# Fitting a nanobody to the strands of a UPF0212 protein

How does a binder grip a surface where greasy side chains lie among charged and polar ones? It has to cover the hydrocarbon while leaving the polar groups with partners or access to water. That is the problem posed by a site, made mostly of β-strands, on the UPF0212 protein ENP88_05795 from Archaeoglobi.

Target: MPDYIVAVQVGWIVKKVKSVEDAIRIAIAEAGKKLSPDLSFVRINVGTLDCPKCGSTFKSAFLVSKTALVGLVLEMKVFNAQSKEHAERIAKREIGKRMPNIAIEVLDVKEI

Starting nanobody: EVQLVESGGGLVQAGGSLRLSCVASGIGTLLLRMAWYRQPPGNERDWVATITHRGTRYADSVKGRFTVSRDNAKNTLYLQMNSLEPEDTATYYCWDAIRQIWGQGTLVTVSS

Folding the sequences together gives this model.
């Protein structure tokens, strides 16, 4: 049975921050702590958004009144899945166990 | 770690076509948010096209003539360029927006 890599997006709230850069760093660290130790192999990056007209790329992080919302992209290797759909379910379940009450959107899945 | 390498540039007559490739090194890499940019001689780098899981977008100047695509199995991003004009002369770069990495570029020269 093949291995897969699954990318998901989650929204992360960071309170009591003064800058977007700090919020991103804190979000990555907090998400990593939630995944540790069993899922420490999951890669975490800040997501990006595009201007639909000019294509400019910016990080998915927004700061309002010392509270930030940070979009994170998590890439999880899933071993011995029966299908792409099975790999997606495994990734959502395993990440969801460590991140309760956080919506998880699958972005892509690839056999490797 | 991921590296991006563009290829396929060259000299072509106006009205002609070229296909550029961008190969991403690194096992288990997902090409989630990828873009092509170009830098005409003596000018700034301009956005050309973006591909994500939600679809593709193009700069107005290339819409209808250029097509971006990807082959995730080969870790390769493509840019099919048709109906080339002298104004398309530039060094073309691929960009991974999530990982914030540029390729080294491939030169396209369109002669009249």
């Amino acid at each position: 049975m093949p291995d897969y890599i699954v990318a998901v997006q989650v929204g992360w709230i960071v309170k009591k921050v003064k800058s977007v850069e700090d919020a991103i760093r804190i979000a990555i660290a907090e998400a990593g702590k939630k995944l540790s130790p069993d899922l420490s192999f999951v890669r975490i990056n800040v997501g990006t958004l595009d201007c639909p007209k000019c294509g400019s790329t910016f990080k998915s992080a927004f700061l309002v009144s010392k509270t930030a919302l940070v979009g994170l992209v998590l890439e999880m290797k899933v071993f011995n899945a029966q299908s792409k759909e099975h790999a997606e379910r495994i990734a959502k379940r395993e990440i969801g166990k460590r991140m309760p009450n956080i919506a998880i959107e699958v972005l892509d899945v690839k056999e490797i | 770690e991921v590296q991006l390498v563009e290829s396929g540039g060259g000299l072509v007559q106006a009205g002609g076509s070229l296909r550029l490739s961008c190969v991403a090194s690194g096992i288990g890499t997902l090409l989630l948010r990828m873009a092509w940019y170009r830098q005409p001689p003596g000018n700034e780098r301009d956005w050309v096209a973006t591909i994500t899981h939600r679809g593709t977008r193009y700069a107005d100047s290339v819409k209808g003539r250029f097509t971006v695509s990807r082959d995730n199995a080969k870790n390769t991003l493509y840019l099919q360029m048709n109906s080339l004009e002298p104004e398309d002369t530039a060094t073309y770069y691929c960009w991974d927006a999530i990982r914030q990495i540029w390729g080294q570029g491939t030169l396209v020269t369109v002669s009249s």

All structures and binding effects described here come from computer prediction, not from experiments. Residues are numbered sequentially along each chain, without an antibody numbering scheme. Every change is in the nanobody, and each mutant is built on, and compared with, the running best, initially the starting design.

## 1. What does lysine do at position 99?

Lysine goes in place of Arg99, a CDR3 residue that forms a salt bridge with target Glu75 but lies near the like charge of target Arg43.

Result: The change is predicted to be neutral, so Arg99 stays. Lysine keeps the bridge and avoids Arg43, suggesting that this repulsion costs little.

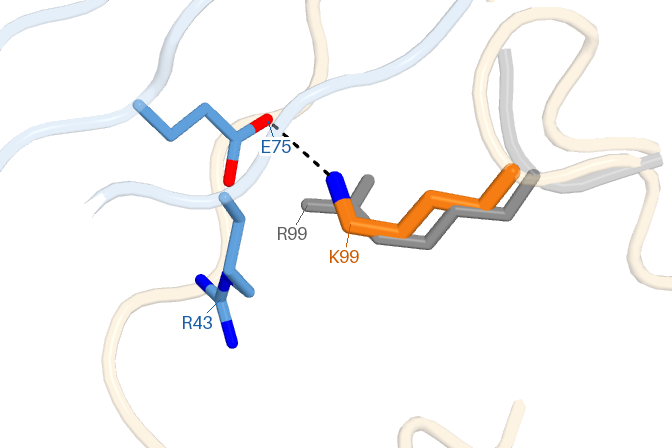
Lysine in place of Arg99 near target Arg43 and Glu75, with old side chains gray, new ones orange and target residues blue. Dashes in these pictures mark polar contacts in a single prediction; the text goes by what most predictions agree on, which may be fewer bonds.

## 2. How do branched side chains fare at 52 and 98?

This mutant has isoleucine in place of Thr52 (CDR2), which grazes target Asp50, and valine in place of Ile98, which rests on target Asn45.

Result: Predicted affinity hardly moves, and neither is kept. Ile52 meets target Phe58, and Val98 touches Asn45 and Val73. Lost contacts with target Pro52 and Cys54 may offset the gains.

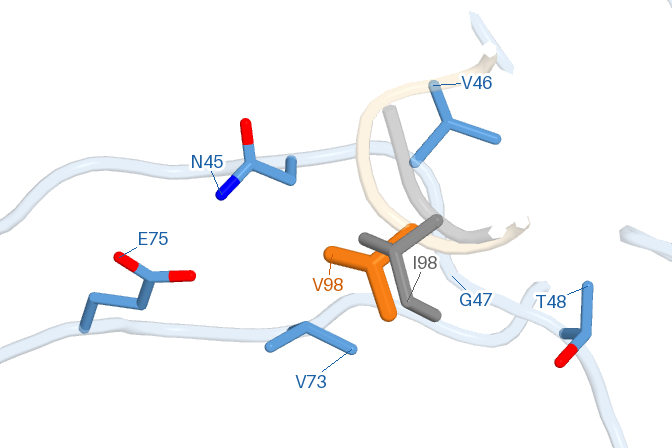
Valine in place of Ile98, with target Asn45, Val73 and neighbors.

## 3. What about valine at 53?

Valine goes in place of His53, which leans on target Leu107.

Result: Binding is computed to be about the same, and His53 remains. Val53 touches target Asp108, while the nanobody's Leu32 picks up Leu107, perhaps compensating.

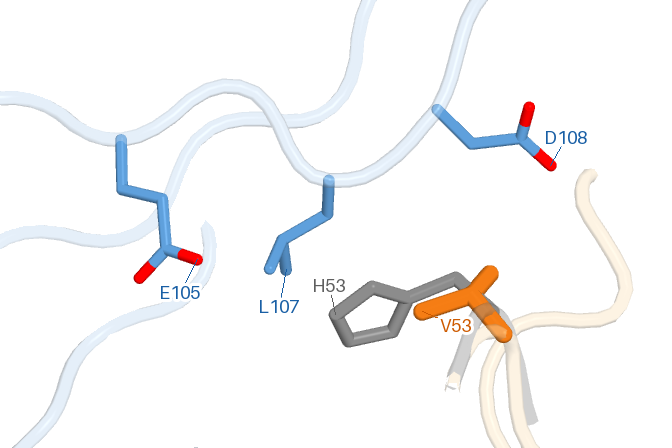
Valine in place of His53, with target Glu105, Leu107 and Asp108.

## 4. What happens when 32 and 57 change together?

Isoleucine goes in place of Leu32 (CDR1), which contacts target Ala7. Tyrosine goes in place of Arg57 (CDR2), which pairs with target Asp50 and lies against Pro52.

Result: The pair is predicted to be neutral and is set aside. Ile32 reaches both Ala7 and Leu107, while Tyr57 keeps the proline contact without the salt bridge.

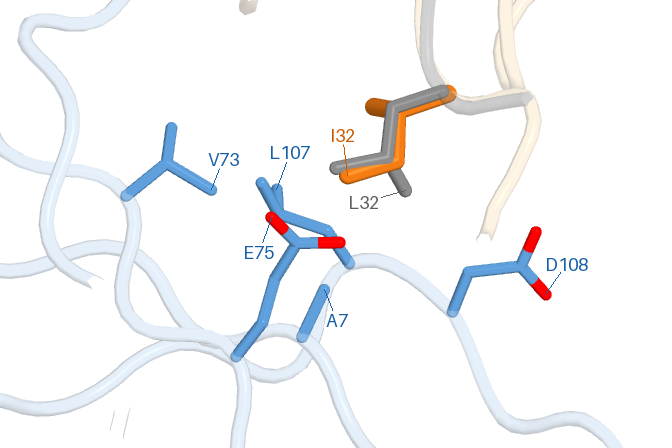
Isoleucine in place of Leu32, with target Ala7, Leu107 and neighbors.

## 5. What does tyrosine at 57 do alone?

Here tyrosine in place of Arg57, the partner of target Asp50 and Pro52, is the only change.

Result: It is expected to enhance affinity, making this the running best. An aromatic face probably suits the proline ring well enough to outweigh the lost salt bridge and weakened contact between nanobody Arg33 and target Thr48. By inference, Ile32 masked this benefit in mutant 4.

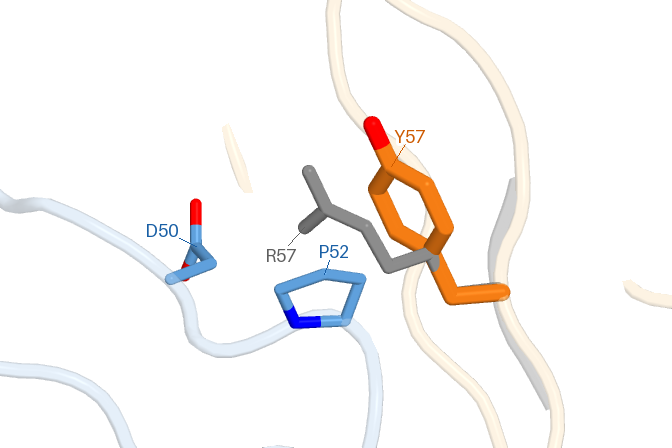
Tyrosine in place of Arg57, with target Asp50 and Pro52.

## 6. How do serine at 29 and tyrosine at 53 fare?

Serine goes in place of Thr29, which makes a backbone hydrogen bond with target Lys110, and tyrosine in place of His53, beside target Leu107.

Result: The mutant is predicted to bind far worse and is dropped. No reliable binding arrangement emerges, so contacts cannot tell us why.

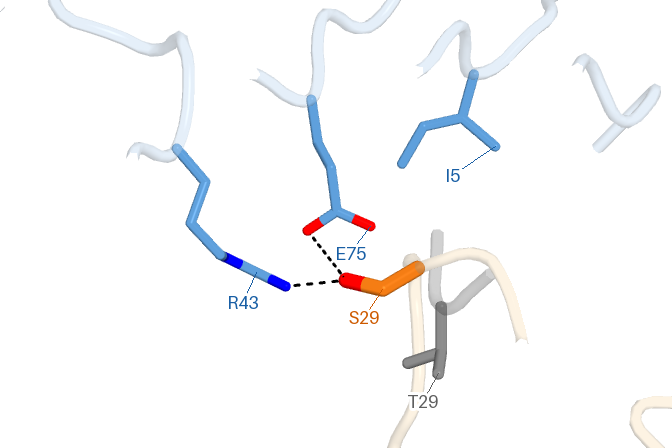
Serine in place of Thr29, with target Ile5, Arg43 and Glu75.

## 7. What do an isomer and a charge reversal do in CDR1?

Isoleucine goes in place of Leu30, which lies against target Ile5, Ala7 and Lys110. Aspartate goes in place of Arg33, which bridges to target Asp50.

Result: Predicted affinity rises, and both changes join the running best. Ile30 trades Ala7 for Glu75, Asp108 and Val109, and Asp33 hydrogen-bonds to Thr48. The nanobody's Arg54 takes over the Asp50 bridge, and its Ala97 meets target Thr57. Broader packing and reassigned polar partners could both contribute.

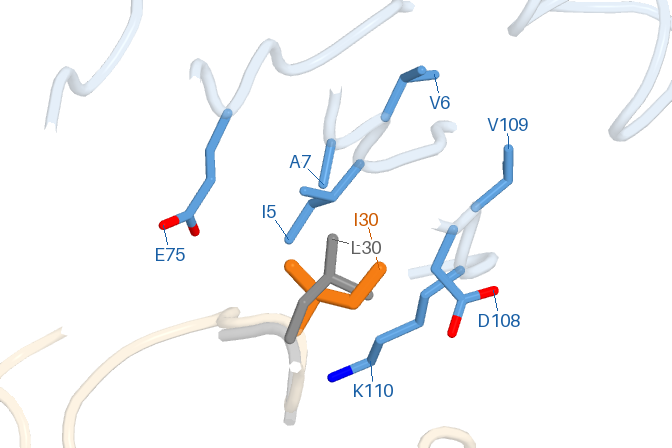
Isoleucine in place of Leu30, with target Ile5, Val109, Lys110 and neighbors.

## 8. What if glycine leaves 28 and appears at 33?

This mutant has alanine in place of Gly28, now just brushing target Ile5, and glycine in place of Asp33, the partner of target Thr48.

Result: The combination is computed to be strongly unfavorable and is discarded. Ala28 makes a backbone hydrogen bond with target Arg43, but Gly33 holds no lasting contact. Losing the Thr48 bond may matter, as may altered loop flexibility.

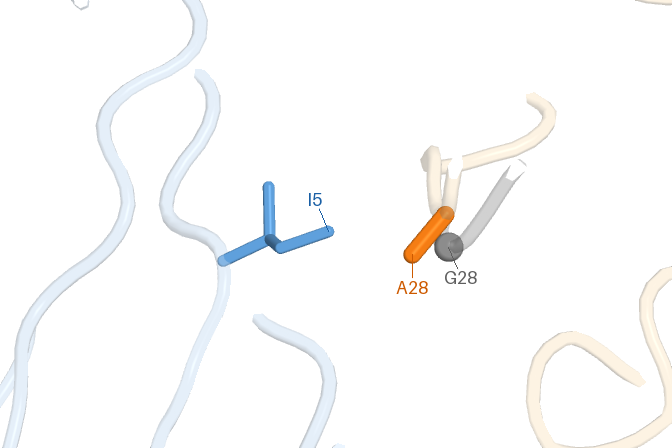
Alanine in place of Gly28, with target Ile5.

## 9. How does CDR3 respond to smaller residues?

Glycine goes in place of Ala97, which touches target Thr57, and lysine in place of Arg99, paired with target Glu75.

Result: No real shift in affinity is predicted, and the running best stands. Gly97 only skims Thr48, while Lys99 again keeps the bridge. The Thr57 contact looks dispensable.

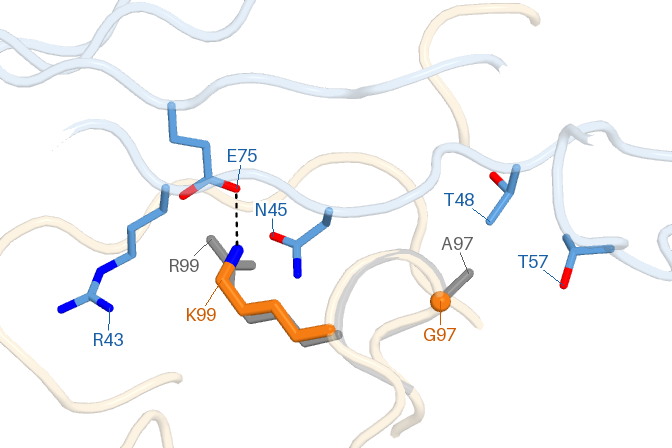
Glycine and lysine in place of Ala97 and Arg99, with target Arg43, Thr57, Glu75 and neighbors.

## 10. What does a ring do at 31?

Tyrosine goes in place of Leu31, which scarcely reaches target Asp108.

Result: This is expected to reduce affinity, so Leu31 stays. The ring merely grazes Lys110, while nanobody Ile30 loses its packing on Glu75, and Asn72 its packing on Lys110. Other contacts appear, so the cause is unclear, though the loop may be disturbed.

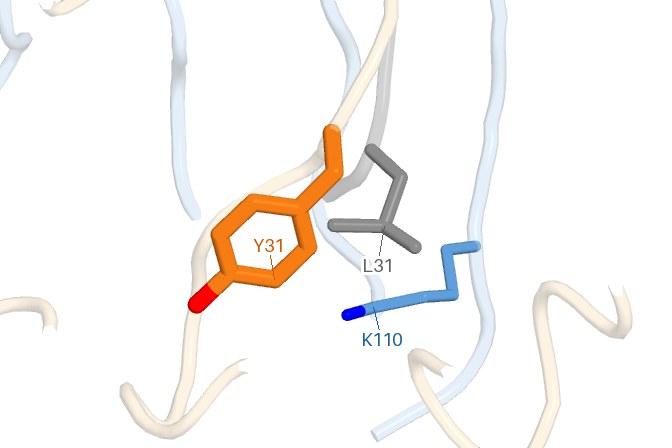
Tyrosine in place of Leu31, with target Lys110.

## 11. What about threonine at 54?

Threonine goes in place of Arg54, which bridges to target Asp50 and hydrogen-bonds to the Thr48 backbone.

Result: The change is predicted to be deleterious and is not kept. Thr54 finds no stable partner, presumably because it lacks arginine's reach and charge.

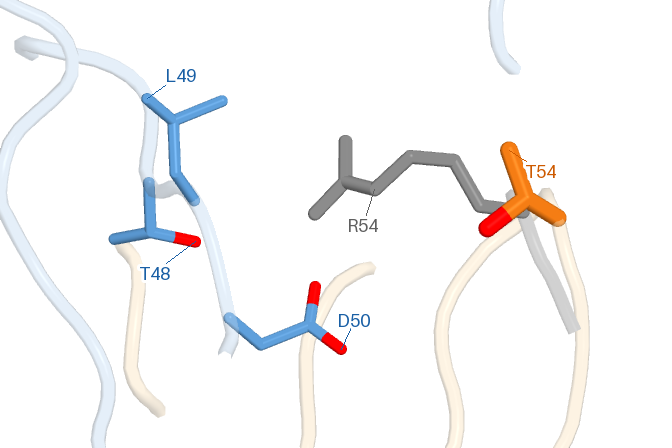
Threonine in place of Arg54, with target Thr48, Leu49 and Asp50.

## 12. How does histidine fare at 33?

Histidine goes in place of Asp33, which hydrogen-bonds to target Thr48.

Result: Predicted affinity holds level, and Asp33 remains. His33 keeps the bond and lies against Thr48, Leu49 and Asp50, while nanobody Ala97 leaves target Thr57. A negative charge seems unnecessary here.

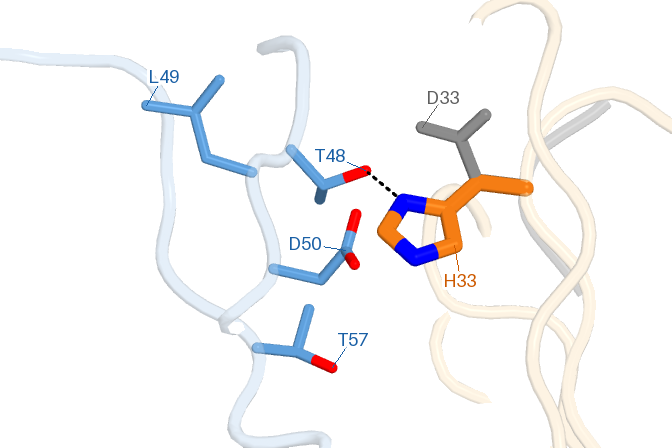
Histidine in place of Asp33, with target Thr48, Leu49, Asp50 and Thr57.

## 13. What about tyrosine at 33 with lysine at 54?

Tyrosine goes in place of Asp33 and lysine in place of Arg54. Both old residues bond to target Thr48, and Arg54 also pairs with Asp50.

Result: Predicted affinity falls sharply, and the mutant is dropped. Tyr33 settles on target Leu49 and Phe58, Lys54 has no persistent partner, and the nanobody shifts, losing target Pro52, Cys54 and Gly55. New greasy contacts apparently cannot replace the old arrangement.

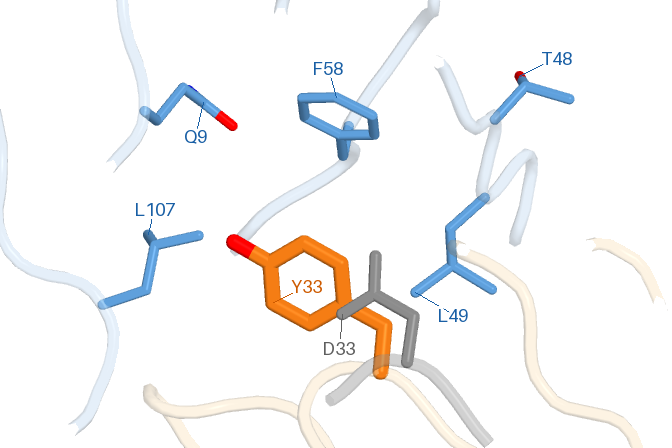
Tyrosine in place of Asp33, with target Thr48, Leu49, Phe58 and neighbors.

## 14. What if 32 shrinks while 57 grows?

Alanine goes in place of Leu32, which covers target Ala7, and tryptophan in place of Tyr57, which rests on target Asp50 and Pro52.

Result: The pair is predicted to be highly deleterious and is discarded. The modelled complex is too uncertain to reveal which change is responsible.

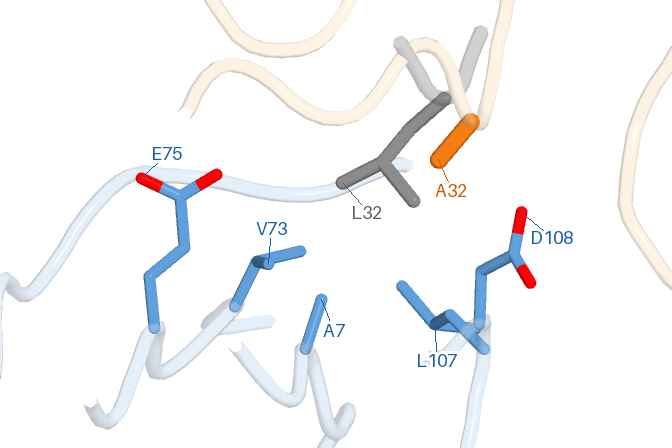
Alanine in place of Leu32, with target Ala7, Val73, Leu107 and neighbors.

## 15. What if arginine moves from 54 to 33?

Arginine goes in place of Asp33, and threonine in place of Arg54, altering the nanobody's partners for target Thr48 and Asp50.

Result: This mutant is predicted to bind worse and is set aside. Arg33 engages the Thr48 backbone and Asp50, but Thr54 is idle and nanobody Ala97 loses target Thr57. Restoring these bonds from position 33 does not seem to rescue Thr54.

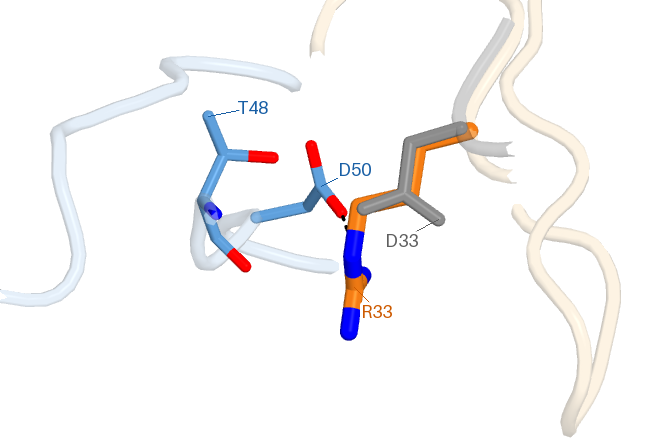
Arginine in place of Asp33, with target Thr48 and Asp50.

## 16. How do tyrosines fare at 32 and 99?

Tyrosine goes in place of both Leu32, on target Ala7, and Arg99, paired with target Glu75.

Result: The changes are expected to reduce affinity greatly, and neither is kept. Crowding or the loss of the salt bridge could be responsible, but the predicted placement is too unreliable to say.

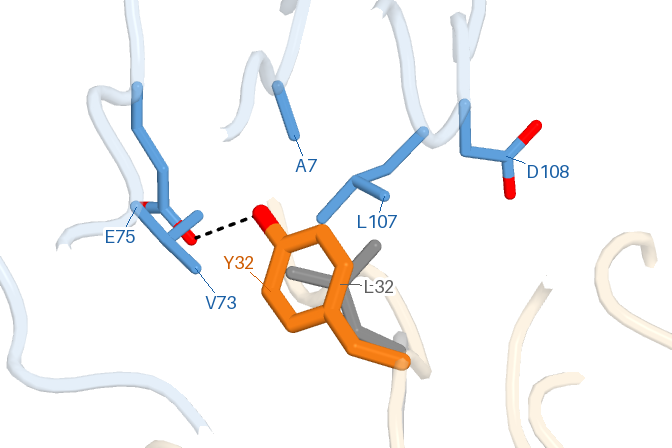
Tyrosine in place of Leu32, with target Ala7, Glu75 and neighbors.

## 17. What do phenylalanine at 30 and methionine at 100 do?

Phenylalanine goes in place of Ile30, which contacts target Ile5, Glu75 and Asp108 through Lys110. Methionine goes in place of Gln100, which grazes target Lys59.

Result: The pair is computed to be very unfavorable and is dropped. Phe30 gains Val6 and Ala7 but loses Glu75, Met100 lies against Lys59, and nanobody Asn72 stops packing on Lys110. These contacts do not readily explain so large a drop.

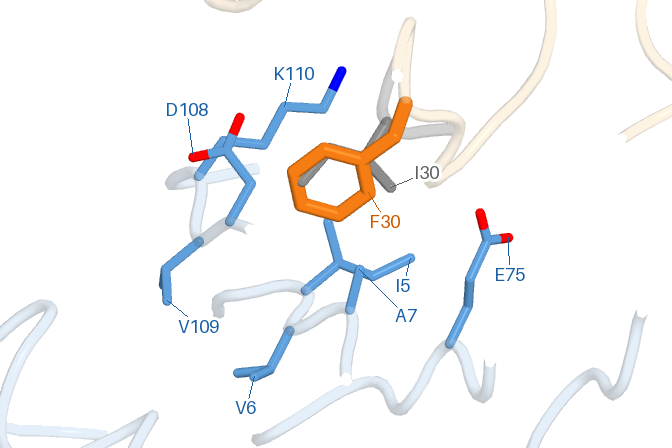
Phenylalanine in place of Ile30, with target Ile5, Val6, Ala7, Lys110 and neighbors.

## 18. How does CDR2 respond to larger side chains?

Histidine goes in place of Thr52, which brushes target Asp50, and tryptophan in place of His53, on target Leu107.

Result: Predicted affinity rises greatly, and both changes enter the running best. His52 hydrogen-bonds to the side chain and backbone of Thr48 and rests on Asp50, while Trp53 lies on Leu107. Added polar bonds and a broader cover for the leucine are plausible reasons, but neither change is tested alone.

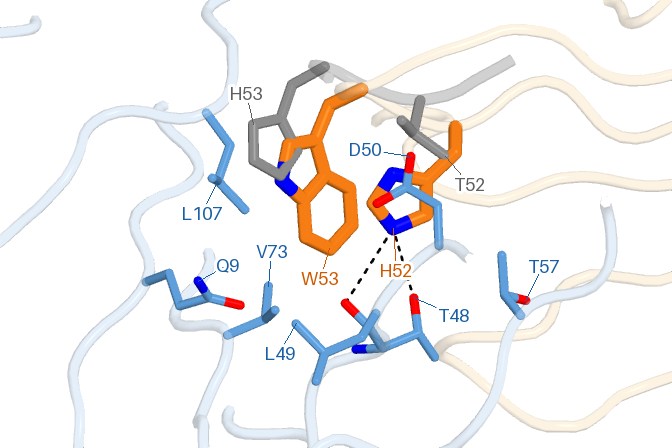
Histidine and tryptophan in place of Thr52 and His53, with target Thr48, Asp50, Leu107 and neighbors.

## What does this target want from a binder?

Mutant 18 is the best design overall and is predicted to bind far better than the start, with a confidently modelled interface. It carries Ile30, Asp33, His52, Trp53 and Tyr57.

Final nanobody: EVQLVESGGGLVQAGGSLRLSCVASGIGTILLDMAWYRQPPGNERDWVATIHWRGTYYADSVKGRFTVSRDNAKNTLYLQMNSLEPEDTATYYCWDAIRQIWGQGTLVTVSS

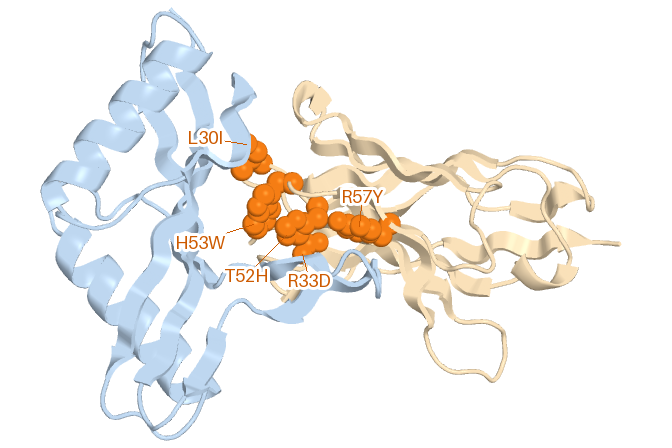
The final complex, with the target pale blue, the nanobody pale orange and side chains that differ from the start as orange spheres.

On the greasy part of the site, the predictions favor aliphatic side chains at nanobody positions 30 and 32, over target Ile5, Val109 and Ala7, and tryptophan at 53, over Leu107. Tyrosine at 57 suits target Pro52, and in the final model also hydrogen-bonds to Asp50.

Around target Thr48 and Asp50, they favor hydrogen-bonding partners: aspartate or histidine at 33, and histidine at 52, introduced together with Trp53. Arginine at 54 is preferred to threonine, although its salt bridge is not among the final model's main contacts.

Arginine or lysine at 99 serves target Glu75. Unchanged residues complete the modelled interface: nanobody Thr29, Asn72 and Asn75 bond to target Lys110, Arg70 pairs with Asp108, Trp47 rests on Gly55, and Ile98 on Asn45.

The predictions argue against tyrosine at 31 and against stripping away the partners of Thr48 and Asp50. Every mutant with a tyrosine or phenylalanine at positions 30 to 33 is predicted to bind worse, though most carry a second change that may share the blame.